# Substitutions in a minibinder against an ImmA/IrrE family metallo-endopeptidase

The target is an ImmA/IrrE family metallo-endopeptidase from *Actinomyces*.

Target sequence: MPRPTLDALLSHCEAQGVAVTWAPLPAGWEGAWHRRRRTIYLDPCLADWQAVPVLLHEMTHAHLDHDGHQGPAVERRIDEAVARTLLDHHQVARAEAAVGHHLGALAAELDVPVWVIEAWHRTLRAGRHMEGLRQVPPPA

Starting binder: SWIDRALAILRRASRSSSVEEIRIAVEIVEIMIQRNGGERRRASRASREELERLLRELRRRLRDNDDDDDDEAAEAAA

The two are predicted to dock like this:
Amino acid sequence: MPRPTLDALLSHCEAQGVAVTWAPLPAGWEGAWHRRRRTIYLDPCLADWQAVPVLLHEMTHAHLDHDGHQGPAVERRIDEAVARTLLDHHQVARAEAAVGHHLGALAAELDVPVWVIEAWHRTLRAGRHMEGLRQVPPPA
Amino acid sequence: SWIDRALAILRRASRSSSVEEIRIAVEIVEIMIQRNGGERRRASRASREELERLLRELRRRLRDNDDDDDDEAAEAAA
């Protein structure tokens, strides 16, 4: 299964000149990106399986060179990209068949936070509604 | 409320002897300010002014420490 590991993501950050530091964050925050310092902060209480989606989210801010708050639409699109990295249609279909559609049960079955499942569902809707509208080929 | 949390972070950092702890705290509060910019104007003036004073003080301490490290290296060469 090609899901990226925490170690692989940390190595990628290092190669891009992005520091990753574990530090206590305000209540409700799991990660943060500081553009001037080129540093991602992660909540030290996250288990590795929780940290991977959070780090991918913050790495997206770093890749796009975001500075400060980006607003809900941008945040949702980042979460959707994270979900597409971590999940595929077959994994999700098998999990739904096994445990039903309750978000907590799916999150446990798929070993991702609930917000990843929510973002996945939004991606399916966006793909269905945007089918044939826009294609962005990856760079060669 | 976010200002109260930011003040708590900076007050704890101001009591620390660790330059790294102070640096992290300042950086986290800078992110908090950027994320909550619109709500900043609803907070009490006194709380906002205190936040700004603590940030100035801690930033100055970080600058002073960086300059002292450079001076110590030059002094060791003498």
């Amino acid at each position: 299964m090609p899901r990226p590991t925490l170690d692989a993501l940390l190595s990628h950050c290092e190669a891009q000149g992005v520091a990753v530091t574990w530090a206590p964050l305000p209540a409700g925050w799991e990660g943060a990106w500081h553009r001037r310092r080129r540093t991602i902060y992660l909540d030290p209480c996250l288990a590795d399986w929780q940290a991977v989606p959070v780090l991918l989210h913050e790495m997206t801010h770093a890749h796009l060179d975001h500075d400060g708050h980006q607003g809900p639409a941008v945040e949702r699109r980042i979460d959707e990209a994270v979900a597409r990295t971590l999940l595929d249609h077959h994994q999700v279909a098998r999990a739904e068949a096994a445990v039903g559609h309750h978000l907590g049960a799916l999150a446990a079955e798929l070993d991702v936070p609930v917000w990843v499942i929510e973002a996945w569902h939004r991606t399916l809707r966006a793909g269905r509604h945007m089918e044939g509208l826009r294609q962005v080929p990856p760079p060669a | 409320s976010w200002i109260d949390r930011a003040l708590a972070i900076l007050r704890r950092a101001s009591r620390s002897s660790s330059v790294e702890e102070i640096r992290i705290a300042v950086e986290i509060v800078e992110i908090m300010i950027q994320r909550n910019g619109g709500e900043r104007r609803r907070a009490s003036r006194a709380s906002r002014e205190e936040l700004e004073r603590l940030l100035r003080e801690l930033r100055r301490r970080l600058r002073d420490n960086d300059d002292d490290d450079d001076d110590e290296a030059a002094e060791a060469a003498a």

All structures and binding changes described here are computational predictions, not experimental observations.

## 1. I28L and M32Y

With I28L and M32Y in the binder's second helix, predicted binding is weaker than for the parent, the best design so far. The substitutions rearrange an aliphatic side chain and introduce an aromatic one. Neither sequence docks reliably, so no contact explains the loss. The starting binder remains the parent.

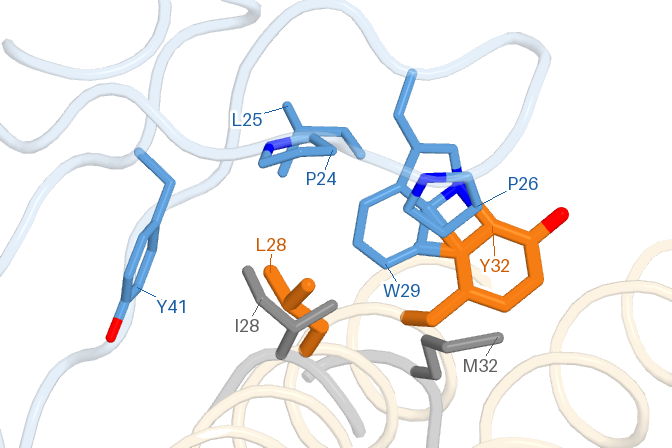
I28L and M32Y with target Leu25, Pro26, Trp29 and Tyr41 (old side chains gray, new ones orange, target residues blue). Here and below, any dashes link polar atoms that lie close in one sampled model; some don't hold up in repeat predictions, and the text doesn't count them.

## 2. E30K and R35E

Reversing two charges in helix 2, E30K and R35E, leaves predicted binding essentially unchanged. Binder Glu35 lies against target Leu64 and forms a salt bridge with target Arg77, while binder Lys30 finds no steady partner. The charge pairing brings no net advantage, and the parent stays.

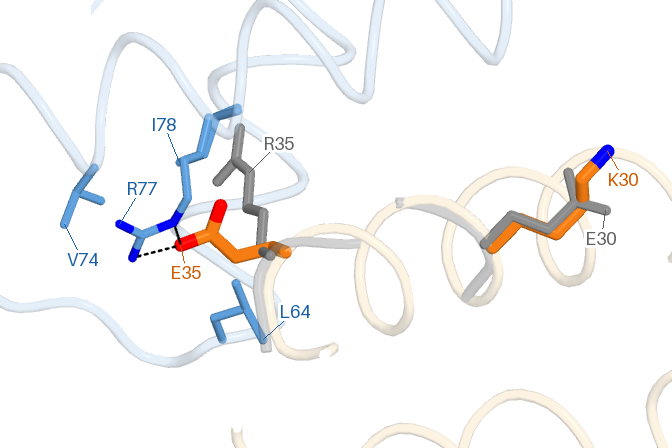
R35E and E30K with target Leu64, Val74, Arg77 and Ile78, the old binder overlaid on the new pose.

## 3. E27Y, I31L and Q34N

E27Y, I31L and Q34N together are predicted to weaken binding. Helix 2 trades an acid for an aromatic ring, shifts an aliphatic branch and shortens an amide. The binder's placement remains uncertain, and all three are discarded.

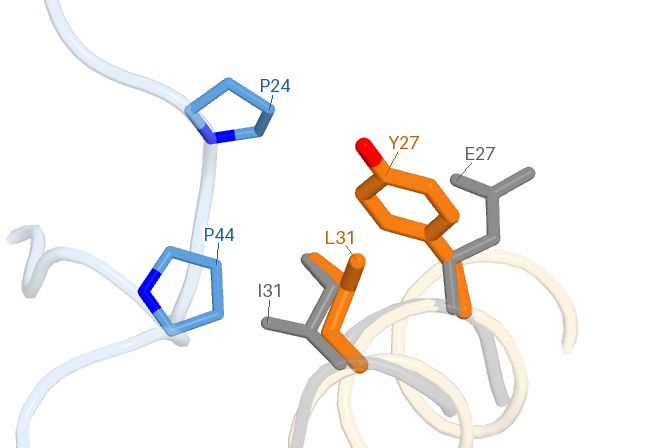
I31L and E27Y with target Pro24 and Pro44, the old binder overlaid on the new pose.

## 4. E30Q and R35E

Predicted binding is reduced by E30Q with R35E. This differs from candidate 2 only in having neutral glutamine instead of lysine at binder position 30, yet it has no dependable pose. Binder Glu35 alone evidently does not secure one. The parent is retained.

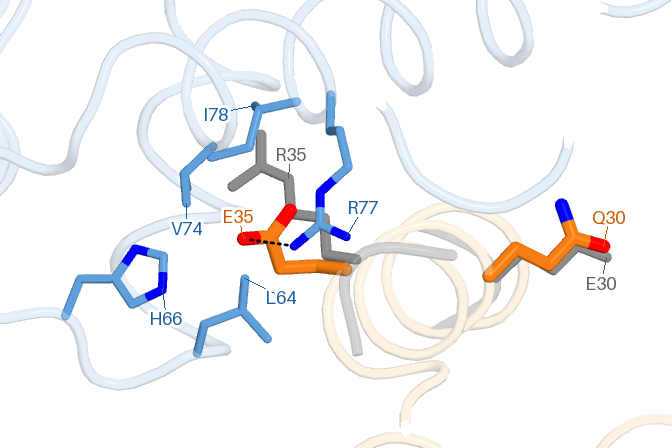
R35E and E30Q with target Leu64, His66 and Arg77, the old binder overlaid on the new pose.

## 5. E27L and I28Y

The candidate carrying E27L and I28Y is predicted to bind more weakly and is dropped. These neighboring substitutions remove a charge from helix 2 and add hydrophobic bulk, but no defined interface emerges.

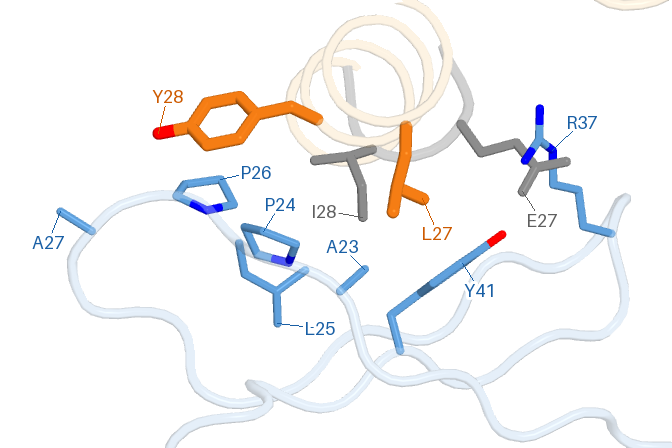
I28Y and E27L with target Pro24, Leu25, Pro26, Arg37 and Tyr41.

## 6. I24Q and R35L

I24Q and R35L reduce predicted binding. One end of the altered stretch of helix 2 becomes polar and the other nonpolar. With docking unresolved, neither change can be singled out, and neither is kept.

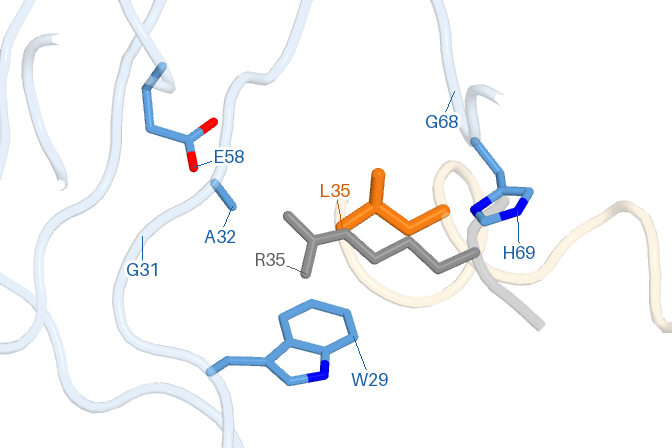
R35L with target Trp29, Glu58 and His69.

## 7. I24T and N36H

With I24T and N36H, predicted binding is about the same. Threonine preserves isoleucine's β-branch while adding a hydroxyl, and histidine replaces an amide with a ring. Neither helix 2 residue has a reliable partner, and the parent stands.

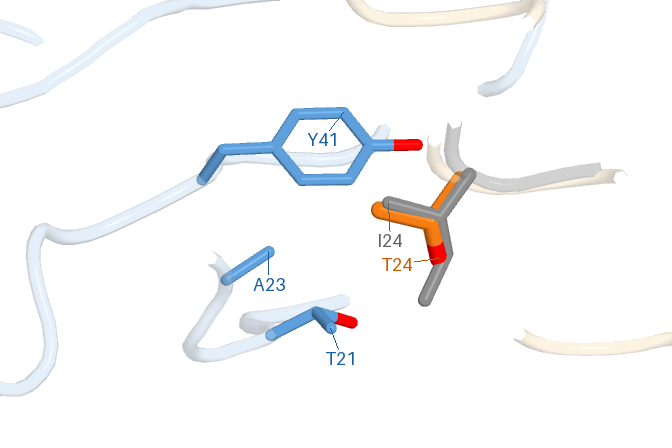
I24T with target Thr21, Ala23 and Tyr41.

## 8. R5L and E27M

R5L in helix 1 and E27M in helix 2 give weaker predicted binding. Both replace charged side chains with hydrophobic ones, without settling the binder on a site. The pair is set aside.

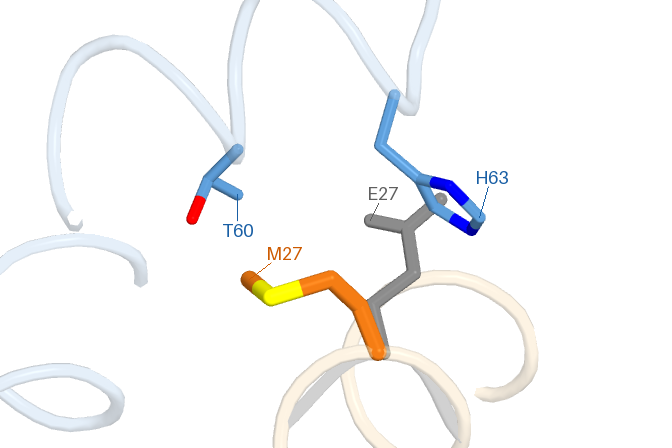
E27M with target Thr60 and His63, the old binder overlaid on the new pose.

## 9. R23A and Q34Y

Combining R23A with Q34Y is predicted to weaken binding. Helix 2 loses a long cationic side chain and gains an aromatic one. No trustworthy contacts account for the result, and the parent is unchanged.

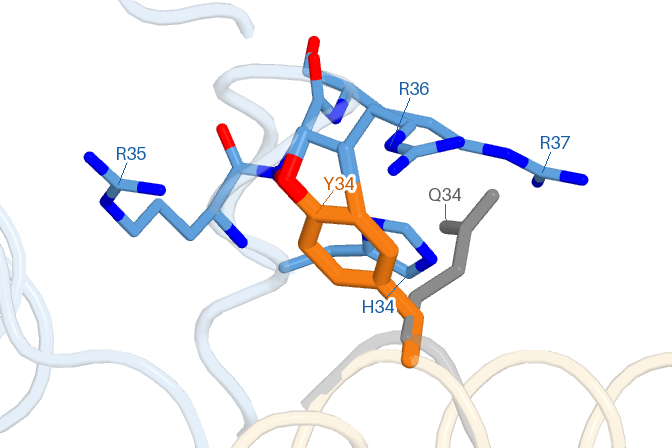
Q34Y with target His34, Arg35, Arg36 and Arg37, the old binder overlaid on the new pose.

## 10. I24M and E30F

Predicted binding is weaker with I24M and E30F. Flexible methionine and aromatic phenylalanine offer helix 2 more nonpolar surface, but the pose is still undetermined. Neither is adopted.

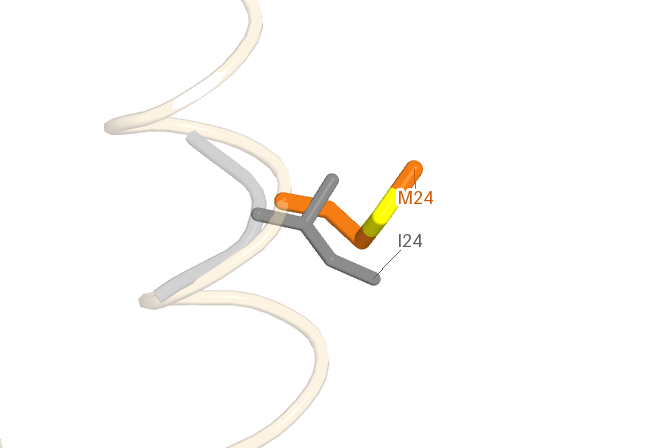
I24M, with the old binder overlaid on the new pose and no target residue near enough to draw.

## 11. I28T, E30T and R35L

I28T, E30T and R35L reduce predicted binding and are not kept. Threonine generally suits helices poorly, which could contribute, but there is no reliable interface against which to test that idea.

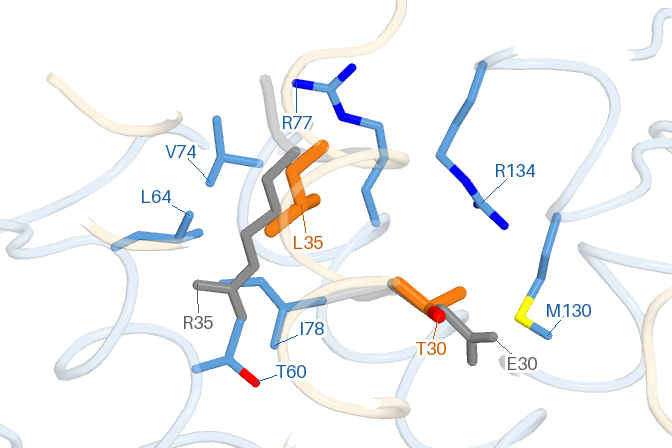
R35L and E30T with target Leu64, Val74, Arg77 and Ile78, the old binder overlaid on the new pose.

## 12. R23K and R35W

R23K with R35W makes little difference to predicted binding. The first conserves a positive charge in helix 2, while the second exchanges one for a large indole ring. Docking stays ambiguous, and the parent continues.

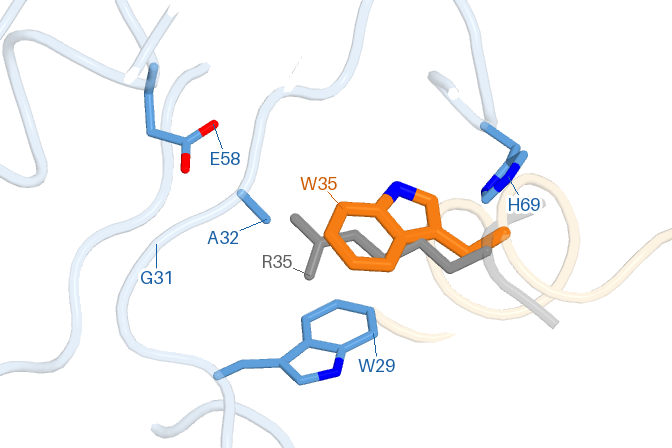
R35W with target Trp29, Glu58 and His69.

## 13. I24V, E27Q and I28V

With I24V, E27Q and I28V, the binder is predicted to bind more weakly. These conservative changes trim two isoleucines and neutralize an acid in helix 2. No clear pose explains the decline, and they are discarded.

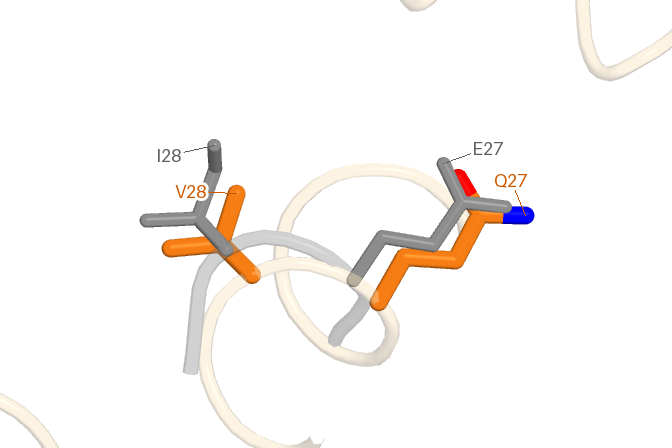
I28V and E27Q, with the old binder overlaid on the new pose and no target residue near enough to draw.

## 14. I28M, E30L and R35M

Predicted binding is effectively unchanged by I28M, E30L and R35M. Helix 2 becomes more hydrophobic but still has no defined place on the target. The starting binder remains the parent.

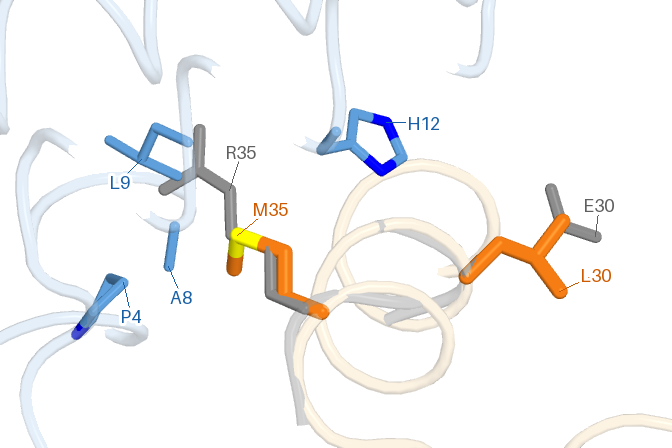
R35M and E30L with target Pro4, Ala8, Leu9 and His12, the old binder overlaid on the new pose.

## 15. R5E and E49L

With R5E in helix 1 and E49L in helix 3, predicted binding is greatly improved. Where the parent has no settled pose, binder Glu5 now rests against target Pro26 and hydrogen-bonds to the backbone of target Ala27. A carboxylate can accept a hydrogen bond from a backbone NH, which neither arginine nor the leucine of candidate 8 can do with its side chain. This may help anchor the binder to the loop.

Binder Leu49 makes no persistent target contact, but it could act through the binder's fold, so the credit cannot be divided. Both substitutions enter the new parent.

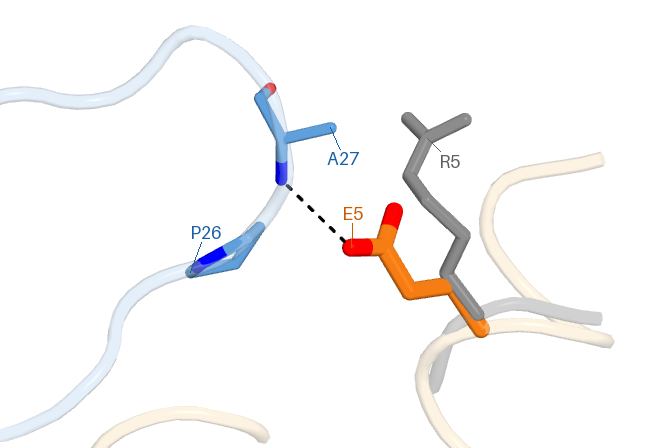
R5E with target Pro26 and Ala27.

## 16. E27G and D70S

E27G in helix 2 and D70S in helix 3 are predicted to strengthen binding. In the parent, binder Glu27 lies against target His34, Arg37 and Tyr41, forming a salt bridge with the arginine and a hydrogen bond with the tyrosine. Glycine gives up both bonds and only grazes these residues.

There are compensations. Binder Ile28 gains contact with target Tyr41, and binder Arg23 forms a backbone hydrogen bond to target Arg37 while their positive charges cease to crowd each other. Removing the side chain may let the helix seat better. Binder position 70 has no steady target contact before or after, although an indirect effect is possible. Both substitutions are carried forward.

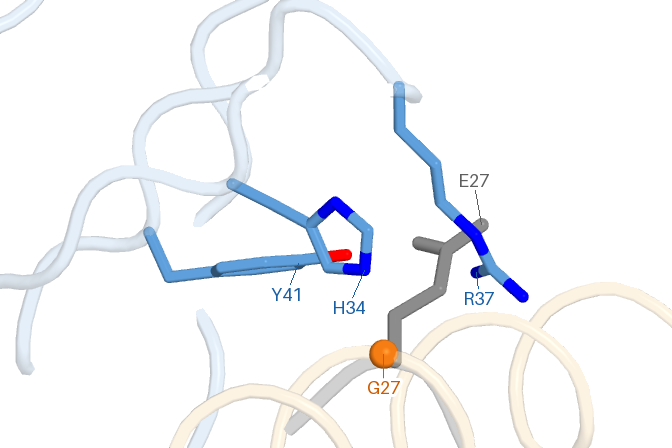
E27G with target His34, Arg37 and Tyr41.

## 17. I28V and L62K

Predicted binding is much weaker with I28V in helix 2 and L62K in helix 3. Binder Ile28 spans target Leu25, Pro26 and Tyr41, whereas valine, one carbon smaller, no longer reaches Pro26. Binder Leu62 only brushes target Arg37, and lysine loses even that contact.

Looser hydrophobic packing is a plausible cause, but the lysine might also disturb the binder's fold or add unwelcome charge near the target's arginines. The parent is retained.

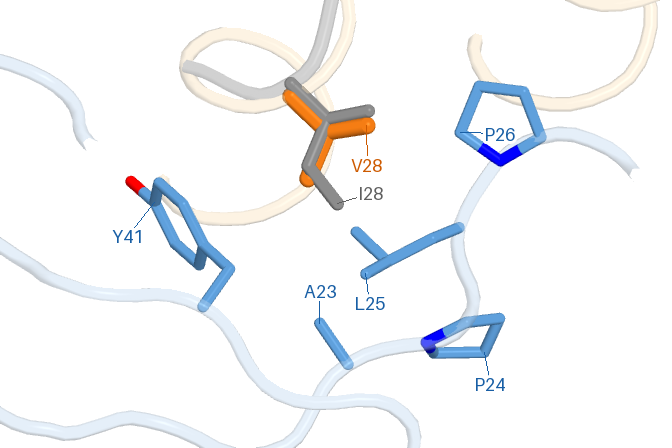
I28V with target Leu25, Pro26 and Tyr41.

## 18. I24T, I31L and N36Y

The candidate with I24T, I31L and N36Y, all in helix 2, is predicted to bind more tightly. Binder Thr24 keeps isoleucine's contacts with target Thr21 and Tyr41. Binder Leu31 retains target Trp29, His34 and Tyr41, and exchanges Ala32 for Trp33. Binder Asn36 has no steady partner in the parent, but Tyr36 both lies against target Trp29 and hydrogen-bonds to it, a pairing suited to a ring bearing a hydroxyl.

Elsewhere, binder Glu30 gains a salt bridge with target Arg37, while binder Arg23 loses its hydrogen bond to that residue and binder Arg59 brings a like charge close to it. Tyr36 is a likely contributor, but is not tested alone. I24T and I31L bring no gain in candidates 7 and 3, respectively, so their value may depend on an established pose and accompanying changes. All three are kept.

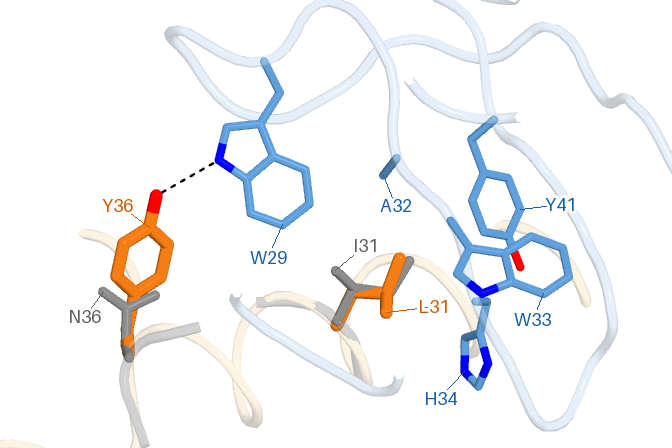
I31L and N36Y with target Trp29, Ala32, Trp33, His34 and Tyr41.

## What the predictions favor

Candidate 18 is the best design overall, with a confidently modelled interface and far stronger predicted binding than the starting binder. It carries R5E, I24T, E27G, I31L, N36Y, E49L and D70S.

Final binder: SWIDEALAILRRASRSSSVEEIRTAVGIVELMIQRYGGERRRASRASRLELERLLRELRRRLRDNDDDDSDEAAEAAA

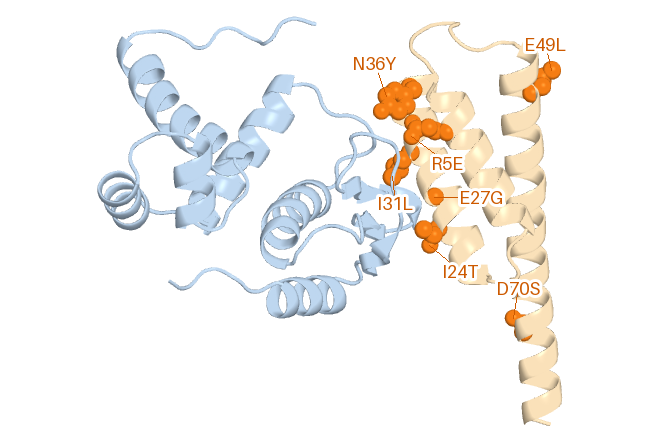
The whole final complex, with the target pale blue, the binder pale orange and side chains that differ from the start as orange spheres.

The predictions favor a helix that covers target Leu25, Pro26, Trp29 and Tyr41 with fitted nonpolar side chains. Binder Ile28, Leu31 and Met32 supply this core, flanked by small Thr24 beside target Thr21 and aromatic Tyr36 at target Trp29. Glycine is accommodated at binder position 27, perhaps because it leaves room for the helix.

Polar groups complete the interface. Binder Glu5 offers an acceptor to the backbone of target Ala27, and acidic binder Glu30 pairs with target Arg36 and Arg37 while hydrogen-bonding to His34. The amide of binder Gln34 suits its hydrogen bond to target Asp67, and the long side chain of binder Arg35 lies against target Trp29 and His69.

The predictions argue against shortening binder Ile28 together with placing lysine at position 62, and against adding hydrophobic bulk indiscriminately. Positive charge near target Arg36 and Arg37 also merits caution on chemical grounds, although the best design tolerates binder Arg59 there.